# Antibody Fv design against a putative polyhydroxyalkanoic acid system protein from Sphaerotilaceae

Target (residues written without a prefix): MADIQVHRTHAFGLTRARAIALSWAEELEERYGMECTIHEGDDSDTVTFVRDGVNGSLEVTGSSFELQAKLGFLLSAFRKQIETEVGRVLDALLAKASGAAAKVQVTKVKSGGKVAGKTDSPAVEKPRRRR

Starting Fv (heavy chain H: and light chain L:, each numbered sequentially): VH: EVQLQQSGAELVKAGASVKLSCPASGLTIENHFMHWVKQRPEQGLEWIGRINARTGRTKFDPKFQGKATITADTSSNTAYLQLSSLTSEDTAVYYCARLEFLLFDYWGQGTTLTVSS VL: DIQMTQSSSSFSVSLGDRVTITCKATEDIVGFLAWYQQKPGSAPRLLISGASFLQTGVPSRFSGSGSGKDYTLSITSLQTEDVATYYCQQGLILPLTFGGGTKLEIK

In silico complex, binder last:
Amino acid sequence: MADIQVHRTHAFGLTRARAIALSWAEELEERYGMECTIHEGDDSDTVTFVRDGVNGSLEVTGSSFELQAKLGFLLSAFRKQIETEVGRVLDALLAKASGAAAKVQVTKVKSGGKVAGKTDSPAVEKPRRRR
Amino acid sequence: EVQLQQSGAELVKAGASVKLSCPASGLTIENHFMHWVKQRPEQGLEWIGRINARTGRTKFDPKFQGKATITADTSSNTAYLQLSSLTSEDTAVYYCARLEFLLFDYWGQGTTLTVSS
Amino acid sequence: DIQMTQSSSSFSVSLGDRVTITCKATEDIVGFLAWYQQKPGSAPRLLISGASFLQTGVPSRFSGSGSGKDYTLSITSLQTEDVATYYCQQGLILPLTFGGGTKLEIK
Repeated sequence: MADIQVHRTHAFGLTRARAIALSWAEELEERYGMECTIHEGDDSDTVTFVRDGVNGSLEVTGSSFELQAKLGFLLSAFRKQIETEVGRVLDALLAKASGAAAKVQVTKVKSGGKVAGKTDSPAVEKPRRRR
Repeated sequence: EVQLQQSGAELVKAGASVKLSCPASGLTIENHFMHWVKQRPEQGLEWIGRINARTGRTKFDPKFQGKATITADTSSNTAYLQLSSLTSEDTAVYYCARLEFLLFDYWGQGTTLTVSS
Repeated sequence: DIQMTQSSSSFSVSLGDRVTITCKATEDIVGFLAWYQQKPGSAPRLLISGASFLQTGVPSRFSGSGSGKDYTLSITSLQTEDVATYYCQQGLILPLTFGGGTKLEIK
């Protein structure tokens, strides 16, 4: 059972949601000192994040973000405060992504299973429309 | 019982480097982040950085980037702090510590480093 | 970076006093605050984690409180062994940062 669960829905599609998740992971690493690992899949990605006393994951789909975390014994009393802060960071990135949606770097990403060194050079998608 | 048994006092000349050790017993450092903290009498406590001993990844306070290197040897269960290009500002007591998110629950006894001209 | 400020660098105190030490953060640290006691020649000792959770073996005359940016450590009925320097520390954001310390001295 996760000590923390945060759920958010969106309509960005998986490609944009991956970019949001990457930005979320980068902020967690730079500001909060987490160690993050990204596991890309066909229909979803998972970002794992670890810091002293925190161990969790963010599952990313074309329509949702699902965050789960387990807390060490001494941090479990702060479940609500941690949950609020984690959700706030995600909400700030979702708001920023909505404002920046006019231009999205389209990454030709993976297809099939786990990524095993598949390298895509992101390219600017000229006529972007969303969809 | 957890013990962080830091190496003994060091007297080192300015311009040299030093490597301080923190052998651990009662815990397996591979399962923890190991941290280093500097203390000068009038400067208080300053966090230097940490290492994830399993992955080797480190994070530092920007003021110590280029000055400090943190490593770990899981086979000897020991964390290390190396300080380069020593100056008188590096004269201090250096602590290793295991920290959880809000909890520095085990501290080494400290290693006094004195930098001579 | 989050800076931690303890407003007093020292207090002159008497045995039995109630002492309150304050700590202010430059940003909301959401209760991710620890208090340490340090005596000369020794490593810091964790007293309180999470702003208010007393560590095992710490006397009940110690307590912590606060939220947001403002936190306090209280000692009721000061004892001789409580003469030390006290530091706050935020654990929310790297770099981890400490307050400048508050030294208690007997009058």

All structures and effects on binding described here came from computed predictions, not laboratory measurements.

Round 1. The substitution H:F101G was made in CDR-H3. The starting design had no reliable pose, so the contacts of H:Phe101 were unknown. Predicted binding to the target showed a gain over the start, and the variant became the best design so far. H:Gly101 formed a backbone-to-backbone hydrogen bond with Asp52. In this background, a smaller, more flexible residue may have helped the loop settle against the target.

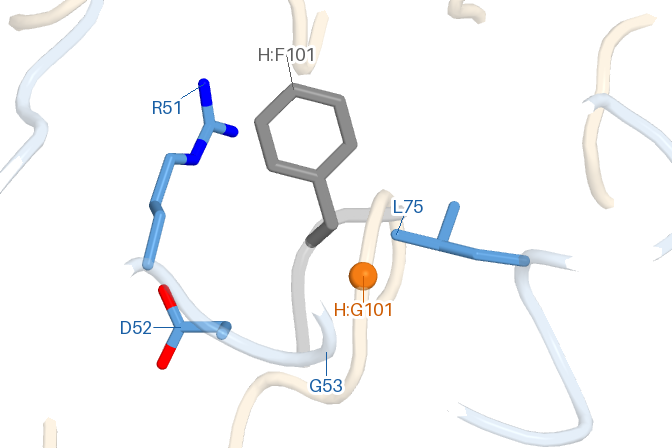
H:F101G near Arg51, Asp52, Gly53 and Leu75, with the old side chain in gray, the new one in orange and target residues in blue. Each close-up shows one of several predicted models, with close polar atoms joined by dashes; only those that persist from model to model count as bonds in the text.

Round 2. L:F32A shortened a CDR-L1 residue whose ring had rested against Phe78, Gln81 and Ile82. The mutant was predicted to bind about as avidly as the best design so far, and it was not kept. L:Ala32 had no lasting contact with the target, suggesting that the ring's contacts were dispensable here.

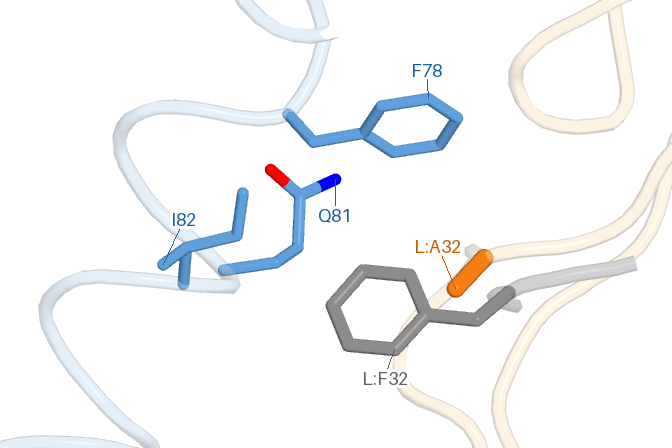
L:F32A with Phe78, Gln81 and Ile82 of the target.

Round 3. H:E100N replaced a CDR-H3 glutamate that had lain against Leu74. With it, the binder was expected to bind less tightly, so H:Glu100 stayed. The variant could not be placed reliably on the target. Asparagine is shorter and uncharged, and it may have lacked the reach to cover Leu74, although the lost charge could also have mattered.

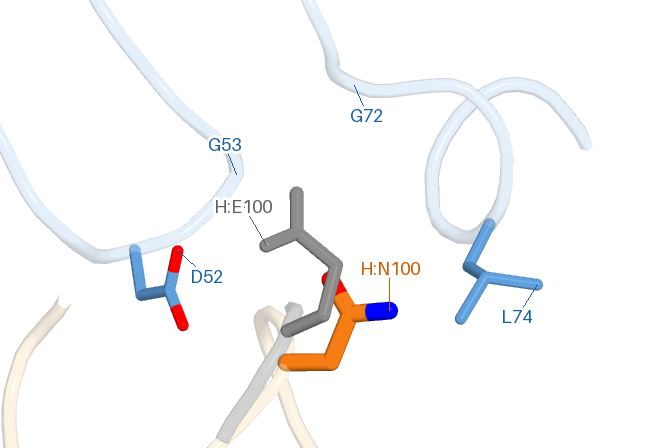
H:E100N with Asp52, Gly53, Gly72 and Leu74 of the target.

Round 4. L:L92M changed a CDR-L3 leucine that had touched Tyr32 and hydrogen-bonded to Arg51 through its backbone. The predicted outcome was a loss of affinity, and the substitution was dropped. No dependable pose emerged. Methionine is also hydrophobic but more flexible, so it may have been less able to hold the backbone in position for Arg51.

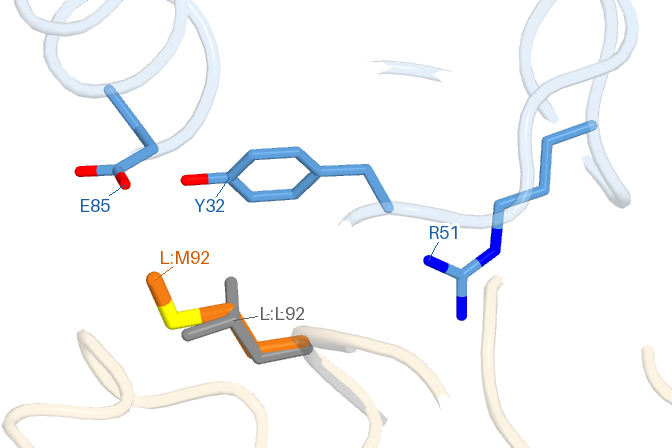
L:L92M with Tyr32, Arg51 and Glu85 of the target.

Round 5. H:L102S put serine in place of the CDR-H3 leucine that had sat against Leu75. The variant was flagged as probably a looser binder than the best design so far and was set aside. Its position on the target was uncertain. A small polar side chain likely left Leu75 without a hydrophobic partner.

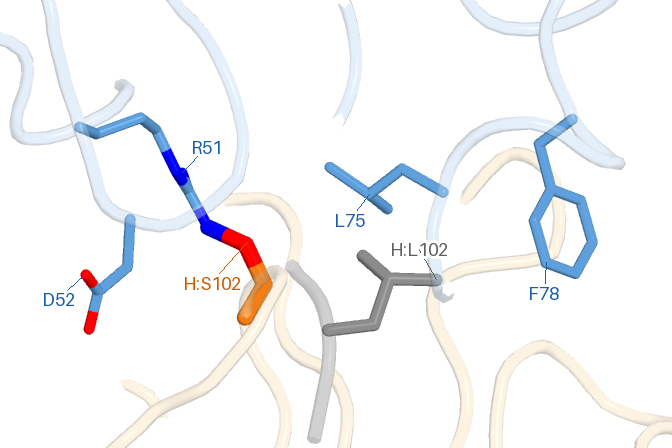
H:L102S with Arg51, Asp52, Leu75 and Phe78 of the target.

Round 6. L:F32Y and L:G91E were made together. L:Phe32 had contacted Phe78, Gln81 and Ile82, while the backbone of L:Gly91 in CDR-L3 had hydrogen-bonded to Arg51. Predicted binding showed a large loss relative to the best design so far, and neither was kept. The model found no convincing pose. Glutamate may have crowded the approach to Arg51 despite its complementary charge, or the tyrosine hydroxyl may have suited its nonpolar neighbors poorly. The two effects could not be separated.

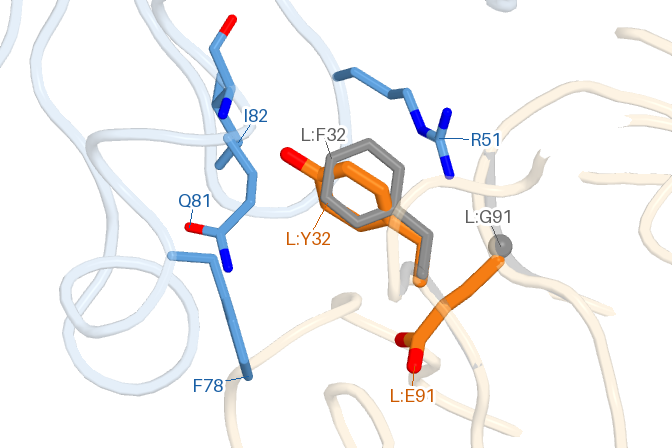
L:F32Y and L:G91E laid onto the earlier design's pose, with Arg51, Phe78, Gln81 and Ile82.

Round 7. H:N52S was paired with H:L102R. H:Asn52 in CDR-H2 had touched and hydrogen-bonded to Glu35, and H:Leu102 had covered Leu75. The mutant was predicted to bind far less avidly than the best design so far and was discarded. It had no trustworthy pose. Serine may have been too short for Glu35, and arginine would have brought a positive charge near Leu75 and Arg51. Either or both could have been responsible.

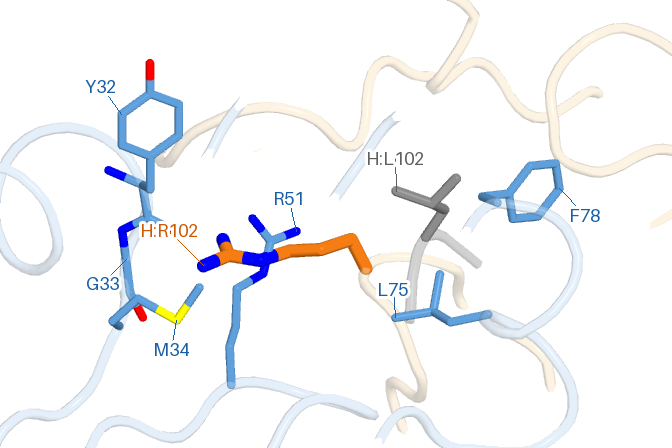
H:L102R laid onto the earlier design's pose, with Tyr32, Gly33, Met34, Arg51, Leu75 and Phe78.

Round 8. H:L99M and L:I93F were introduced together. H:Leu99 in CDR-H3 had rested against Asp52, and L:Ile93 in CDR-L3 against Arg31 and Tyr32. With both, the binder was expected to bind more tightly, and this became the best design so far. The new residues kept the same partners, while H:Leu102 gained a contact with Arg51. An aromatic ring may have fitted Arg31 and Tyr32 more closely, or methionine may have let CDR-H3 settle further, but neither substitution was tested alone.

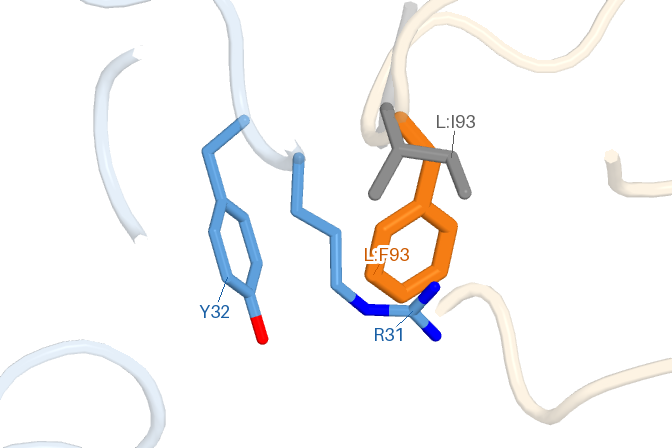
L:I93F with Arg31 and Tyr32 of the target.

Round 9. H:M99K exchanged the methionine lying against Asp52 for lysine. The predicted outcome was a large loss of affinity, so H:Met99 was retained. The complex could no longer be modelled with confidence. Although lysine might seem a natural partner for aspartate, leucine and methionine had both been accommodated here. The site may have been too enclosed for a charge, or too near Arg51.

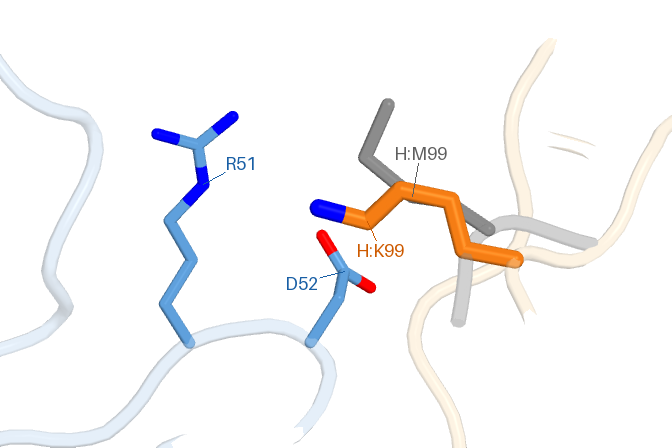
H:M99K laid onto the earlier design's pose, with Arg51 and Asp52.

Round 10. H:R57G was combined with L:F32R. H:Arg57 in CDR-H2 had formed salt bridges with Glu29 and Glu35, lain along Glu35 and hydrogen-bonded to the Cys36 backbone. L:Phe32 had touched Phe78 and Ile82. The variant was flagged as probably a much looser binder than the best design so far, and both substitutions were dropped. No reliable pose remained. Glycine could supply none of the arginine's side-chain bonds, while L:Arg32 would have placed a charge on a hydrophobic patch. Their separate costs were unknown.

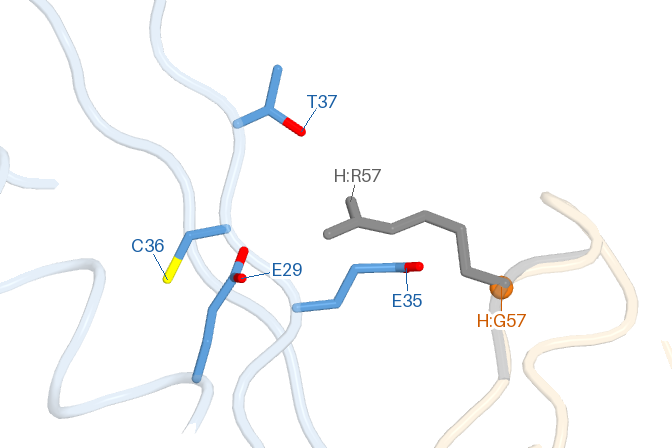
H:R57G laid onto the earlier design's pose, with Glu29, Glu35, Cys36 and Thr37.

Round 11. H:G101F restored the original residue where glycine had only grazed Asp52, Gly53, Leu74 and Leu75. Predicted binding was roughly at parity with the best design so far, and H:Gly101 stayed. H:Phe101 contacted Leu75, but H:Leu102 lost its own contact there, so one may simply have stood in for the other. The advantage of glycine in round 1 thus seemed to depend on the surrounding sequence, which now included H:Met99 and L:Phe93.

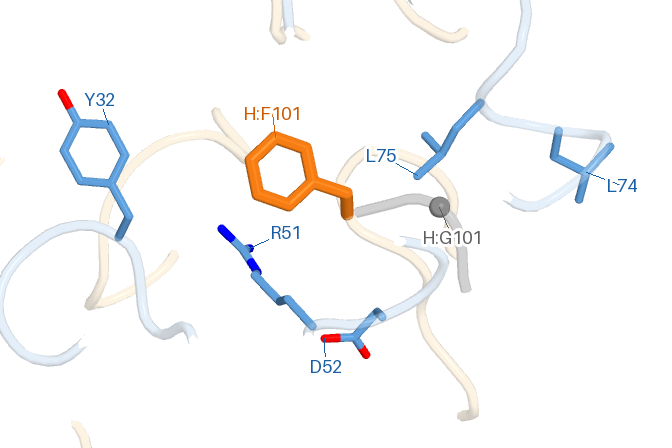
H:G101F with Tyr32, Arg51, Asp52, Leu74 and Leu75 of the target.

Round 12. L:L92P replaced the leucine that had touched Tyr32 and made a backbone hydrogen bond to Arg51. The mutant was predicted to bind much as the best design so far did and was not adopted. L:Pro92 kept the hydrogen bond but lost the Tyr32 contact, and H:Lys59 came to rest against Glu29. Together with round 4, this suggested that backbone geometry, which rigid proline could preserve, mattered more here than side-chain contact.

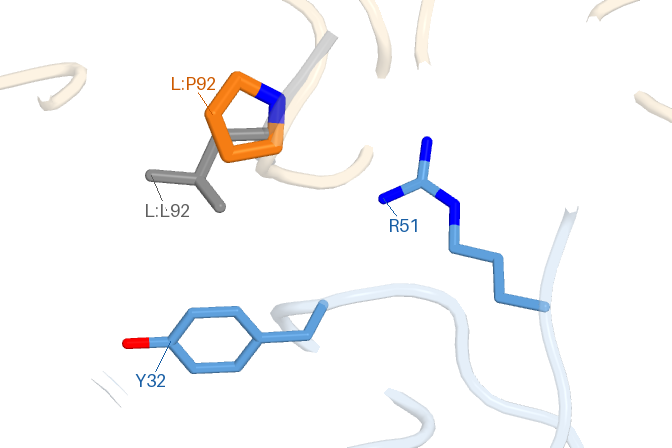
L:L92P with Tyr32 and Arg51 of the target.

Round 13. H:F33Y was made alongside L:S49T. H:Phe33 in CDR-H1 had lain against Arg51 and Asp52, whereas the framework residue L:Ser49 had no persistent target contact. With both, the binder was expected to bind about as tightly, and neither was carried forward. H:Tyr33 kept its partners and also touched and hydrogen-bonded to Glu35. H:Lys59 gained a hydrogen bond to the Glu29 backbone, while L:Thr49 still made no steady contact. The added bonds may only have repaid the cost of displacing water from polar groups.

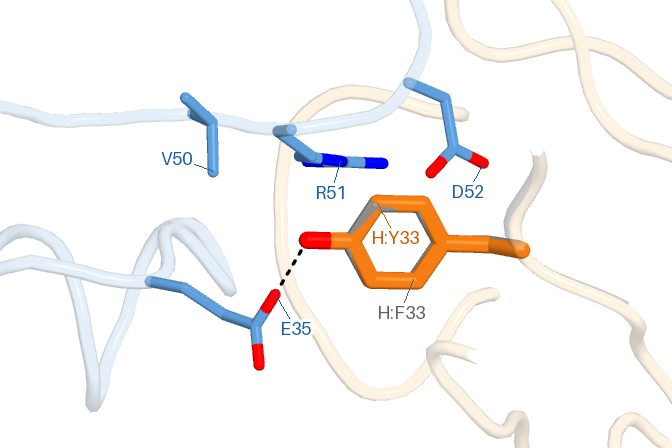
H:F33Y with Glu35, Val50, Arg51 and Asp52, the old binder laid onto the new pose.

Round 14. L:F93R put arginine in place of the ring that had rested on Arg31 and Tyr32. The predicted outcome was a large loss of affinity, so L:Phe93 remained. The variant's placement was unreliable. Repulsion from Arg31 was a likely cause, along with the loss of the nonpolar surface that both isoleucine and phenylalanine had provided.

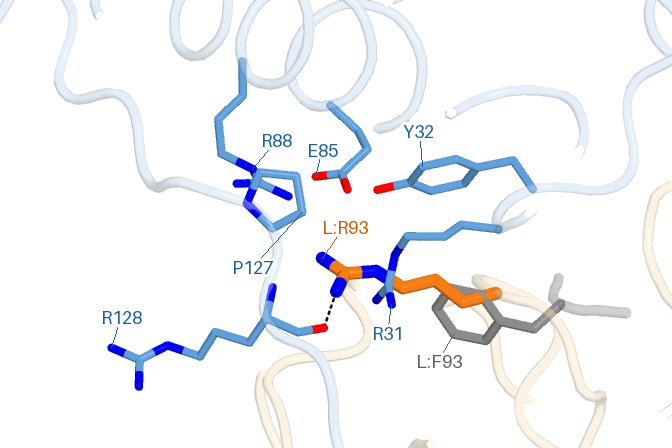
L:F93R with Arg31, Tyr32, Glu85, Arg88, Pro127 and Arg128 of the target.

Round 15. H:L102F changed the CDR-H3 leucine that by now touched both Arg51 and Leu75. The variant was flagged as probably a much tighter binder than the best design so far and took its place. H:Phe102 kept both contacts, reached Asp52 and Val54, and made a backbone hydrogen bond to Asp52. H:Lys59 also gained contact with Glu29. The larger ring probably filled a mostly hydrophobic hollow more completely, consistent with the predicted losses for serine and for the arginine-containing pair.

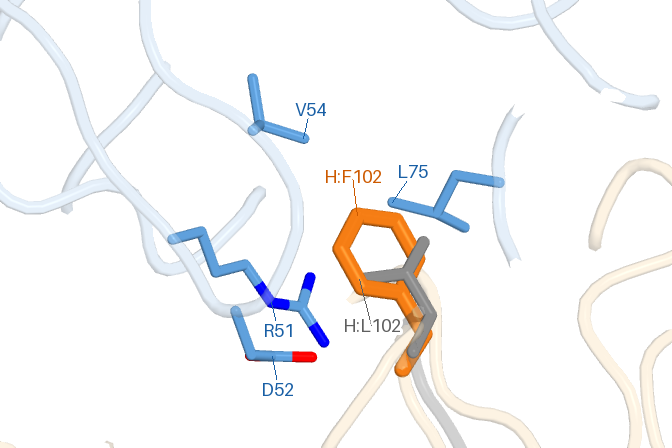
H:L102F with Arg51, Asp52, Val54 and Leu75 of the target.

The best design overall carried H:L99M, H:F101G, H:L102F and L:I93F. It had a confidently modelled interface and was predicted to bind far better than the start.

Final Fv: VH: EVQLQQSGAELVKAGASVKLSCPASGLTIENHFMHWVKQRPEQGLEWIGRINARTGRTKFDPKFQGKATITADTSSNTAYLQLSSLTSEDTAVYYCARMEGFLFDYWGQGTTLTVSS VL: DIQMTQSSSSFSVSLGDRVTITCKATEDIVGFLAWYQQKPGSAPRLLISGASFLQTGVPSRFSGSGSGKDYTLSITSLQTEDVATYYCQQGLFLPLTFGGGTKLEIK

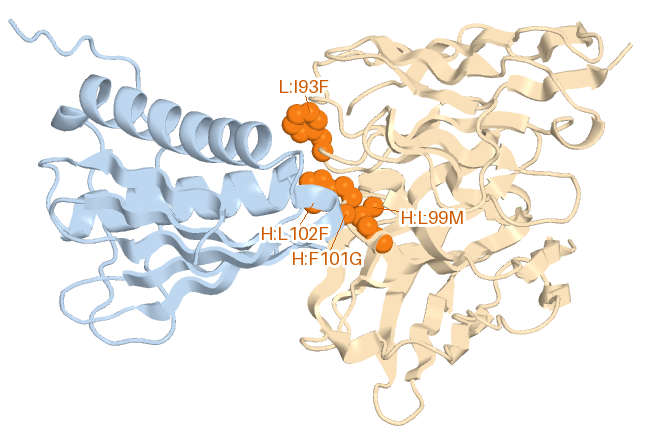
The whole final complex, with the target in pale blue, the binder in pale orange and side chains that differ from the start as orange spheres.

The predictions favored a binder centered on the target's Arg51 and Asp52. Backbone hydrogen bonds ran from H:Gly101 and H:Phe102 to Asp52, and from L:Gly91 and L:Leu92 to Arg51. Around these, the preferred side chains were nonpolar: leucine or methionine at H:99, a hydrophobic residue such as phenylalanine at L:93 against Arg31 and Tyr32, and most clearly an aromatic ring at H:102 reaching Val54 and Leu75. Glutamate was favored over asparagine at H:100, beside Leu74.

The acidic patch of Glu29 and Glu35 was met by basic and polar residues in the final model. H:Arg57 formed salt bridges to both, H:Lys59 paired with Glu29, and H:Asn52 and H:Thr55 hydrogen-bonded to Glu35, though none was tested alone.

The predictions argued against lysine at H:99, arginine at L:93, serine at H:102 and methionine at L:92. Evidence against a charge at H:102, L:32 or L:91, or against shortening H:Asn52 or H:Arg57, came only from paired substitutions. Alanine at L:32, proline at L:92 and an added hydrogen bond from H:33 were tolerated but brought no predicted gain.